# Fitting an antibody to a DUF302 protein

The surface this antibody covers is mostly helical, with a short stretch of strand and a few loop residues alongside. It belongs to a DUF302 domain-containing protein from *Exiguobacterium*, and it mixes acidic and basic side chains with small hydrophobic patches.

Target sequence: MFDYTVTSHHDLDRVMTQLKQALSEASFGVLWEFDLAKKFEEKELSFAENYHILEVCQPKEAHRVVSHDLRAGYFLPCKIVVYTEDGQTKIGMPKPTALMDLADEAALQTVAEEVEHTLRHVIDQSAQ

Starting antibody Fv: VH: EVQLVQSGAEVKKPGASVKVSCKASGYTFTDIDMHWVRQAPGQGLEWIGGIMLFFDATFYRRKFQGRVTMTADTSTSTVYMELSSLRSEDTAVYYCARDLDLSSGAFYWGQGTLVTVSS VL: DVQVTQSPSSLSASVGDRVTITCRSSESLSRYLGIQHLSWYLHKPGKAPQLLIYEADNLESGVPDRFSGSGSGTDFTLTISSLQPEDFATYYCQQELSKPYTFGQGTKVEIK

The predicted pose of the binder on its target:
């Protein structure tokens, strides 16, 4: 499966707070946060869920990877989505290893494995 | 020329708080993570925590969680570390340090600030 | 937590001696591209620690070339090829791979 998705018993706001703290502990920061449900409302499109898209980055690792292979930027920054579904909060991402599956480059696959390991832990912590 | 200049020595009583400053110059302040490390008399170096200035995000060693606060003032290129509920074992030289550059997390150090906690 | 352990804890040496200090990590400090997340510092009482070696084997600008670093993974070495009077100090290794960042316990190099 392309995704890593977990469910939390906490509301979205608490999960968002825990996610930002777990990211900071892993040396990731939030470059951009987008409230998609709010955008739908502004455009008069009905949508029943809360839906937040975050773009997150570990700058030292991103710099090293892009400096080594400029095509790595096609997969950066990493995305994490926090949304509501059936009264529960969900946190998910596309797996970095699934995204890098198209790259026939060992260094990119190694990076993807390392990032995926870290971000799975971040996501698990944010759900607790 | 990169410089990290810290505030002067402090003497505090147990239970008080101390706030140490570290003024940075010679580089783009918000590009580089900042850290705090201490050395108690006769002891080794102990990392306390830091701040990713670009993200305004802090990270603390678990031992100090709840007693330490790290902040920054970008208008003066200054970081602060505040340590509360001081005990005699908090007597140490406190160093600020920055990452060497955007790639390496090796440290470039300030001159240190002696904090003495005594009754 | 990643632990780093130095050996020896202290040593006595004379000016001109070759000195070797080892640092062992509880986990590999290697990342992709072969980057080793290990630094070496020199520390004298009353002074700031001074960076000597970063990423295991890169000599910091302004540091004399009698200092060198080597190693990978879990085993690292700092070498001083010909000890000088100003080299009597305490030396620390540090891992910067994962939080909390940790230092070795230090190696005190004393005049014999």
């Amino acid at each position: 499966m392309f995704d890593y998705t977990v469910t939390s018993h906490h509301d979205l706001d608490r999960v968002m707070t825990q996610l930002k703290q777990a990211l900071s502990e892993a040396s990731f920061g939030v470059l951009w946060e987008f409230d998609l449900a709010k955008k739908f409302e502004e455009k008069e499109l009905s949508f029943a869920e809360n839906y937040h898209i975050l773009e997150v980055c570990q700058p030292k690792e991103a710099h090293r990877v892009v400096s080594h292979d400029l095509r790595a930027g096609y997969f950066l920054p990493c995305k994490i989505v926090v949304y509501t579904e059936d009264g529960q909060t969900k946190i998910g991402m596309p797996k970095p290893t699934a995204l890098m599956d198209l790259a026939d480059e060992a260094a990119l696959q190694t990076v993807a494995e390392e990032v995926e390991h870290t971000l799975r832990h971040v996501i698990d912590q944010s759900a607790q | 020329e990169v410089q990290l200049v810290q505030s002067g020595a402090e003497v505090k009583k147990p239970g008080a708080s101390v706030k140490v400053s570290c003024k940075a110059s010679g580089y783009t302040f918000t590009d580089i993570d900042m850290h705090w490390v201490r050395q108690a008399p006769g002891q080794g170096l102990e990392w306390i925590g830091g701040i990713m200035l670009f993200f305004d995000a802090t990270f603390y060693r678990r031992k100090f969680q709840g007693r330490v606060t790290m902040t920054a003032d970008t208008s003066t290129s200054t970081v602060y570390m505040e340590l509360s509920s001081l005990r005699s074992e908090d007597t140490a030289v406190y160093y600020c340090a920055r990452d060497l550059d955007l790639s390496s997390g090796a440290f470039y150090w300030g001159q240190g600030t002696l904090v003495t906690v005594s009754s | 937590d990643v632990q780093v352990t130095q050996s020896p804890s202290s040593l006595s040496a004379s000016v001109g001696d070759r000195v070797t200090i080892t640092c062992r990590s509880s986990e590999s400090l290697s990342r992709y591209l072969g980057i080793q997340h290990l630094s070496w510092y020199l520390h004298k009482p009353g002074k700031a620690p001074q960076l000597l070696i970063y990423e295991a084997d890169n000599l910091e600008s302004g540091v004399p070339d009698r200092f060198s670093g080597s190693g990978s993974g879990t085993d690292f070495t700092l070498t001083i090829s010909s000890l000088q009077p100003e080299d009597f100090a305490t030396y620390y290794c540090q891992q910067e791979l994962s939080k909390p960042y940790t230092f070795g316990q230090g190696t005190k190099v004393e005049i014999k």

Antibody residues are marked VH or VL, and unmarked residues are the target's. Numbering runs sequentially along each chain. All structures and effects on binding here are computed rather than measured, so they may be mistaken. Each design modifies the best one so far, the incumbent.

## 1. VH Asp99→Glu / VL Ile35→Leu

This pair ranks about the same as the start, which stays the incumbent. VH Glu99 keeps the salt bridge to Lys60, and VL Leu35 still rests against Arg64. Elsewhere, new hydrogen bonds may offset lost salt bridges to Arg64 and Glu114.

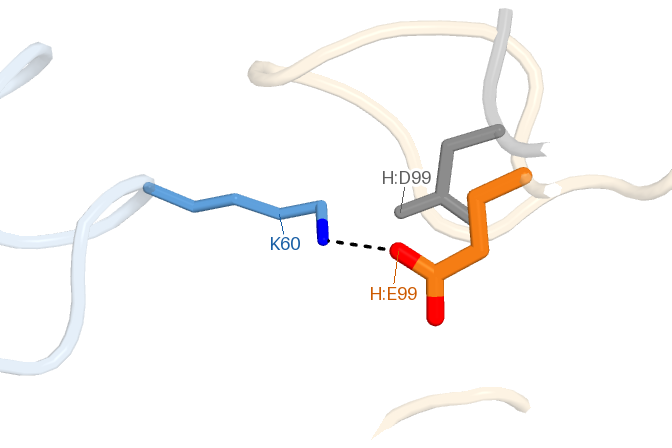
VH Asp99→Glu beside Lys60, with the old side chain gray, the new one orange and the target blue. Dashes in these pictures mark polar contacts in a single prediction; the description keeps to bonds found in a majority of the models.

## 2. VH Met52→Arg / VL Lys99→Leu

Predicted binding is far weaker. In the incumbent, VH Met52 lies against Ser24 and Ser27, while VL Lys99 touches Glu25 and hydrogen-bonds to Ser27. Leucine cannot make that side-chain bond, and arginine may fit poorly, but the variant has no reliable placement to inspect.

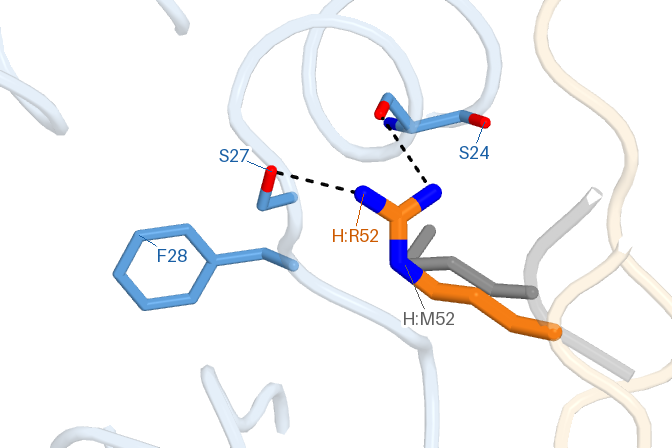
VH Met52→Arg with the target's Ser24, Ser27 and Phe28.

## 3. VH Gly105→Tyr / VL Tyr32→Ile

The design ranks better and becomes the incumbent. Where glycine only grazed Lys60, VH Tyr105 lies against Lys60 and Arg64 and hydrogen-bonds to Glu61. VL Ile32 gives up Val65, keeps Val111, and adds contact with Glu61 and Glu114, including a backbone hydrogen bond to the latter.

An aromatic ring suits the long carbon stems of basic residues, and the smaller isoleucine may let its loop settle closer. Either could account for the gain.

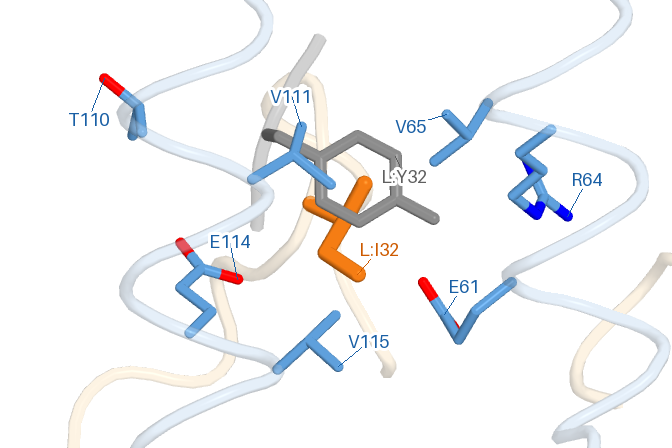
VL Tyr32→Ile among target residues including Glu61, Val65, Val111 and Glu114.

## 4. VH Asp101→Ser / VH Leu102→Pro

The predicted effect is negative. Both positions go from scarcely touching Lys60 to making backbone hydrogen bonds with it, but VH Tyr105 loses contact with Arg64. Removing a negative charge near lysine, or stiffening the loop with proline, may cost more than those bonds return.

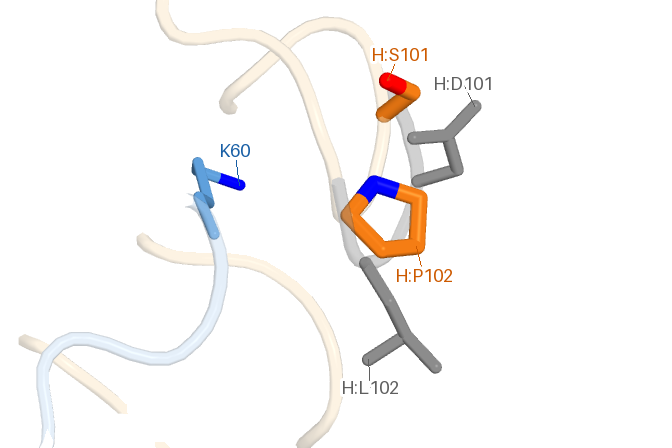
VH Asp101→Ser / VH Leu102→Pro next to the target's Lys60.

## 5. VH Ser103→Gln / VL Glu55→Trp

Together these are predicted to weaken binding. VH Gln103 keeps the backbone hydrogen bond to Arg64 but loses contact with His63. VL Trp55 only brushes Arg64, where glutamate formed a salt bridge, and VH Tyr105 lets go of Glu61 and Arg64. Depriving the arginine of its charged partner is a plausible cause.

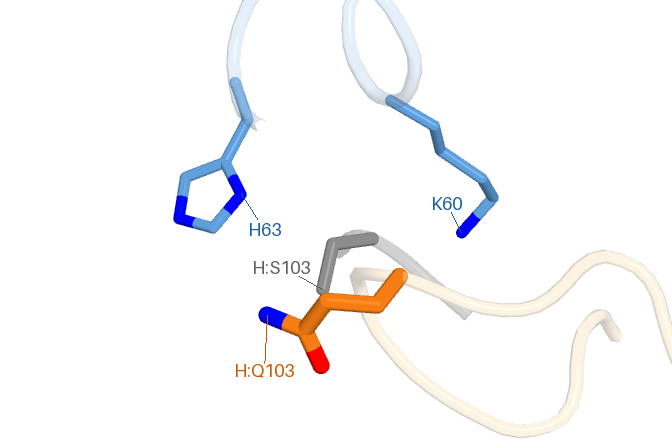
VH Ser103→Gln near the target's Lys60 and His63.

## 6. VH Ser103→Glu / VH Ser104→Val

Predicted binding is stronger, and both substitutions carry forward. VH Glu103 hydrogen-bonds to His63, which serine simply touched, and leans on Arg64 while keeping its backbone bond there. An acid seems well matched to this basic patch.

VH Val104 loses serine's backbone bond to Lys60, but VH Asp101 and VH Leu102 each gain one. VH Tyr105 loses its Glu61 bond and Arg64 contact, so the benefit may reflect a rearrangement of the whole loop.

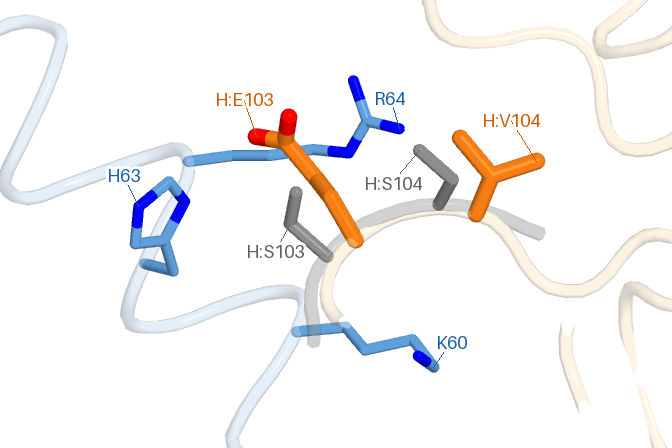
VH Ser103→Glu / VH Ser104→Val with the target's Lys60, His63 and Arg64.

## 7. VL Arg31→Leu / VL Leu33→Ile / VL Glu55→Thr

This trio ranks far worse, with no dependable model of the complex. In the incumbent, VL Arg31 forms a salt bridge with Glu61 and hydrogen-bonds to Thr118 and the Glu114 backbone. VL Leu33 sits against Arg64, His68 and Val111, and VL Glu55 pairs with Arg64. Removing two salt bridges probably hurts, though isoleucine's shape could contribute.

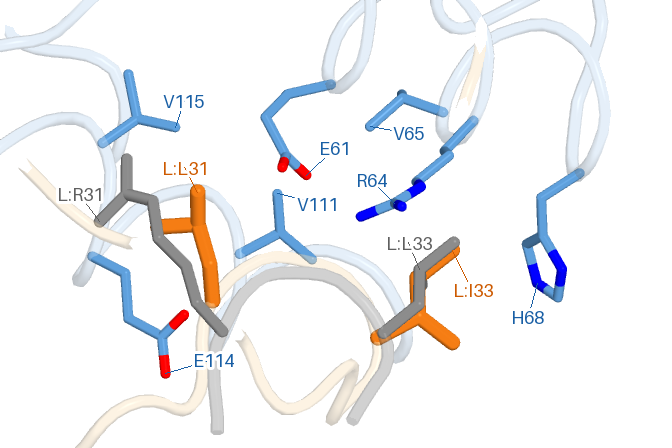
VL Arg31→Leu / VL Leu33→Ile amid target residues including Glu61, Arg64, His68 and Glu114.

## 8. VH Glu103→Ser / VL Ser98→Leu

The combination is predicted to be harmful. Back as serine, VH residue 103 keeps only its backbone bond to Arg64, losing the packing there and the bond to His63. VL Leu98 reaches Ala26, where serine had no lasting contact. This and other gains nearby apparently fail to cover the losses, which extend to VH Thr58 and VL Arg31.

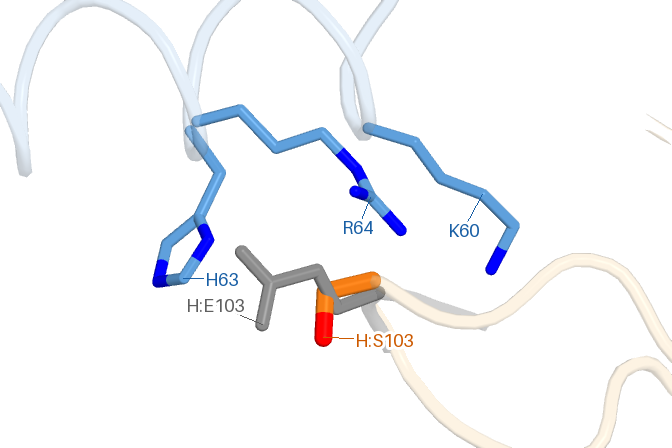
VH Glu103→Ser beside the target's Lys60, His63 and Arg64.

## 9. VH Phe54→Tyr / VH Thr58→Ser / VH Asp99→Thr

The predicted effect is strongly negative, and the antibody's position becomes uncertain. Beforehand, VH Phe54 skims Leu31, VH Thr58 makes a backbone hydrogen bond to Ser24, and VH Asp99 forms a salt bridge with Lys60. The lost charge, which glutamate preserved in design 1, is a likely contributor but is not tested alone.

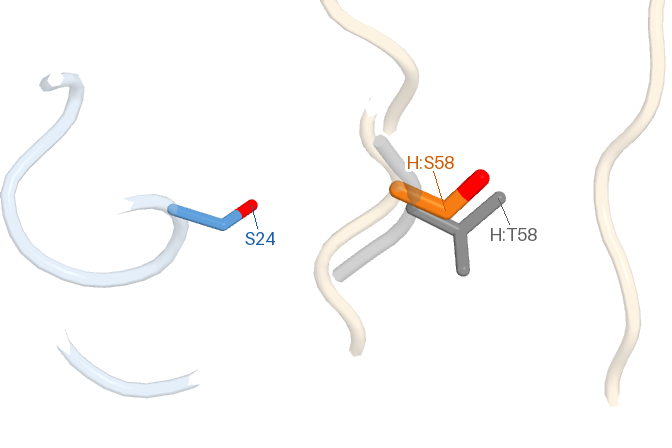
VH Thr58→Ser next to the target's Ser24.

## 10. VH Ala57→Thr / VL Ser98→Leu

These substitutions are predicted to be harmless but no real help, so the incumbent stays. VH Thr57 grazes Ser24, as alanine did, and also Lys20, while VL Leu98 again meets Ala26. Other contacts appear to trade evenly: gains at Leu31 and Glu25 accompany losses at Ser24, Ser27 and Arg64.

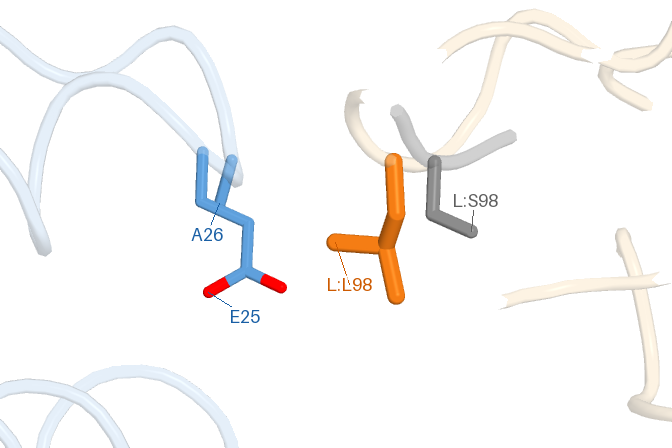
VL Ser98→Leu with the target's Glu25 and Ala26.

## 11. VH Val104→Ser / VL Lys99→Leu

Predicted binding is much weaker, and no trustworthy complex emerges. VH Val104 has little contact to lose, and earlier incumbents carried serine there. Suspicion therefore falls on removing VL Lys99 from Glu25 and Ser27, a change shared with design 2.

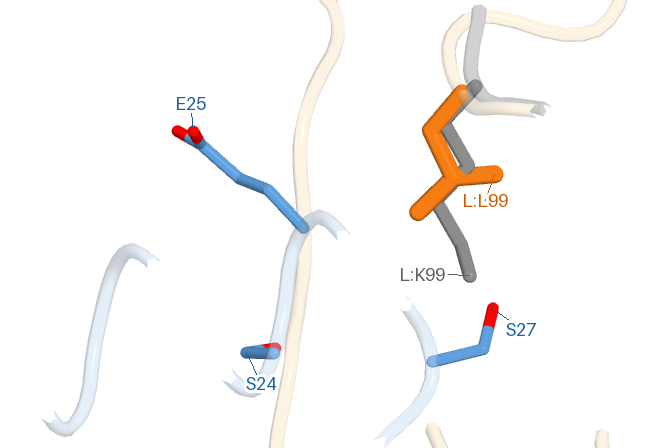
VL Lys99→Leu near the target's Ser24, Glu25 and Ser27.

## 12. VH Phe54→Arg / VL Ser30→Gly / VL Lys99→Arg

The variant ranks far worse and cannot be placed with confidence. In the incumbent, VH Phe54 and VL Ser30 only brush Leu31 and Glu114, respectively. Arginine preserves the charge of VL Lys99 but may be too bulky for its site. A new charge near Leu31 or a looser glycine loop could also be responsible.

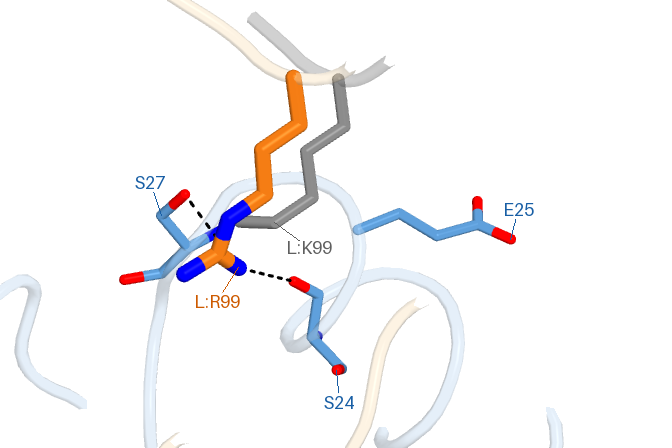
VL Lys99→Arg alongside the target's Ser24, Glu25 and Ser27.

## 13. VH Ala57→Thr / VH Glu103→Ser

This pair is predicted to weaken binding sharply, leaving the bound arrangement unclear. It removes the glutamate that engages His63 and Arg64, and enlarges a residue at the edge of Ser24. Both substitutions appeared separately in designs that fared better, so the contacts do not explain the size of the drop.

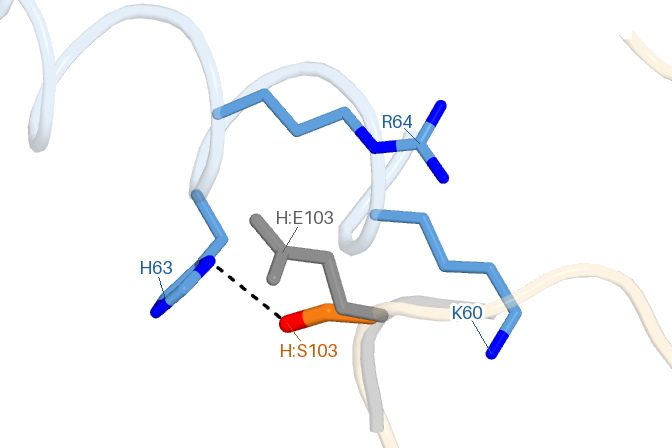
VH Glu103→Ser with the target's Lys60, His63 and Arg64.

## 14. VH Thr58→Ser / VL Leu33→Ile

The predicted effect is large and negative, with no reliable structure. Serine could in principle keep the backbone bond from VH Thr58 to Ser24. Isoleucine branches closer to the backbone than leucine and may fit badly against Arg64, His68 and Val111. Each substitution also appeared in an earlier steep decline, so neither can be singled out.

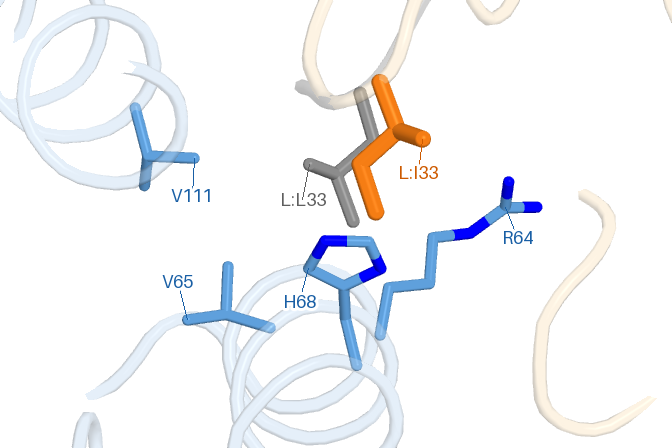
VL Leu33→Ile among the target's Arg64, Val65, His68 and Val111.

## 15. VH Met52→Gln / VL Arg31→Lys / VL Lys99→Ser

These three are predicted to be very harmful, and the modelled interface is uncertain. VL Lys31 keeps a positive charge but probably cannot span Glu61, Glu114 and Thr118 as arginine's forked tip does. The other two substitutions alter the side chains covering Ser24, Glu25 and Ser27, so two patches may suffer at once.

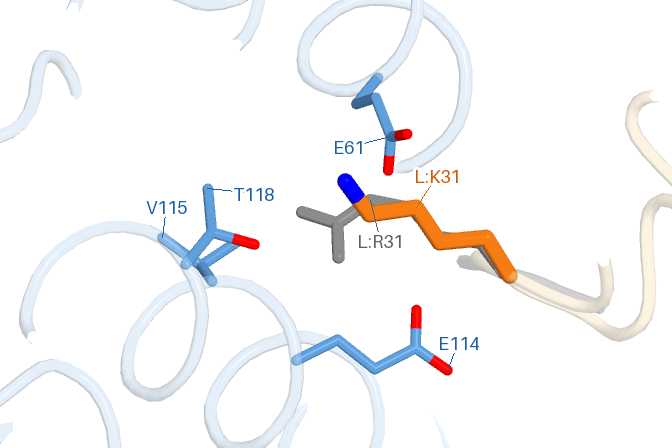
VL Arg31→Lys with the target's Glu61, Glu114, Val115 and Thr118.

## 16. VH Ala57→Thr / VH Phe59→His / VH Val104→Ser

This design ranks better and takes over as incumbent. Phenylalanine hardly reached Ser24, whereas VH His59 hydrogen-bonds to Gln21 and Ser24 and rests against Glu25. VH Ser104 regains the backbone bond to Lys60 as VH Leu102 loses its own. VH Thr57 stays peripheral, and the backbone bond of VH Thr58 moves from Ser24 to Gln21.

A polar ring facing a polar helix is an appealing explanation, although the three substitutions share the credit.

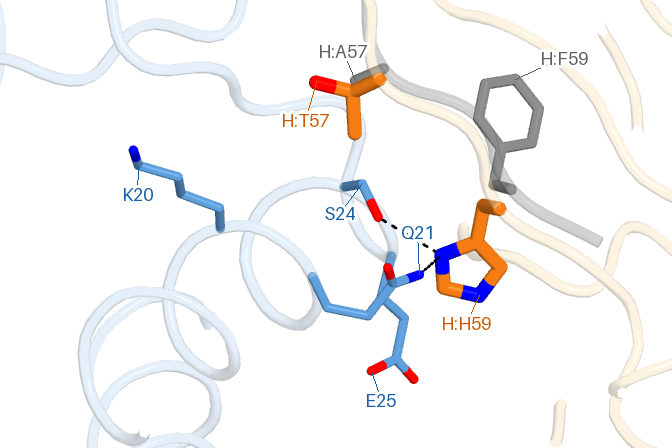
VH Ala57→Thr / VH Phe59→His beside the target's Lys20, Gln21, Ser24 and Glu25.

## What this target wants

Design 16 is the best overall and ranks far better than the start. It carries VH Ala57→Thr / VH Phe59→His / VH Ser103→Glu / VH Gly105→Tyr / VL Tyr32→Ile, and its interface is predicted with confidence.

Final sequence: VH: EVQLVQSGAEVKKPGASVKVSCKASGYTFTDIDMHWVRQAPGQGLEWIGGIMLFFDTTHYRRKFQGRVTMTADTSTSTVYMELSSLRSEDTAVYYCARDLDLESYAFYWGQGTLVTVSS VL: DVQVTQSPSSLSASVGDRVTITCRSSESLSRILGIQHLSWYLHKPGKAPQLLIYEADNLESGVPDRFSGSGSGTDFTLTISSLQPEDFATYYCQQELSKPYTFGQGTKVEIK

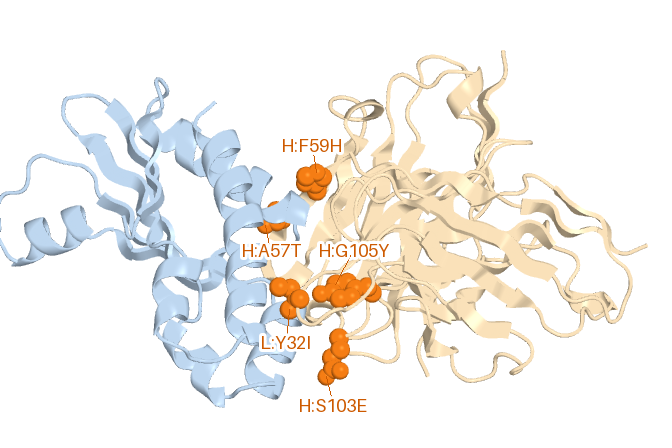
The final complex, with the target pale blue, the antibody pale orange and side chains that differ from the start as orange spheres.

The predictions favor complementary charges around the helix bearing Lys60, Glu61 and Arg64. That means acids at VH 99 and VL 55 for the two basic residues, glutamate at VH 103 for His63, and arginine at VL 31 to link Glu61 with Glu114 and Thr118.

For packing, they favor VH Tyr105 against Lys60, VL Ile32 and VL Leu33 around Val111, and the never-varied VH Phe55 over Gly29, Val30, Leu31 and Pro59. From Gln21 to Ser27, the preferred partners are VH Met52 for close contact, with VH His59 and VL Lys99 for hydrogen bonds.

The changes to avoid, judging from combined substitutions, are removing salt bridges and replacing VL Lys99. Even conservative swaps deserve caution, since both designs containing VL Leu33→Ile and both containing VH Thr58→Ser rank far worse.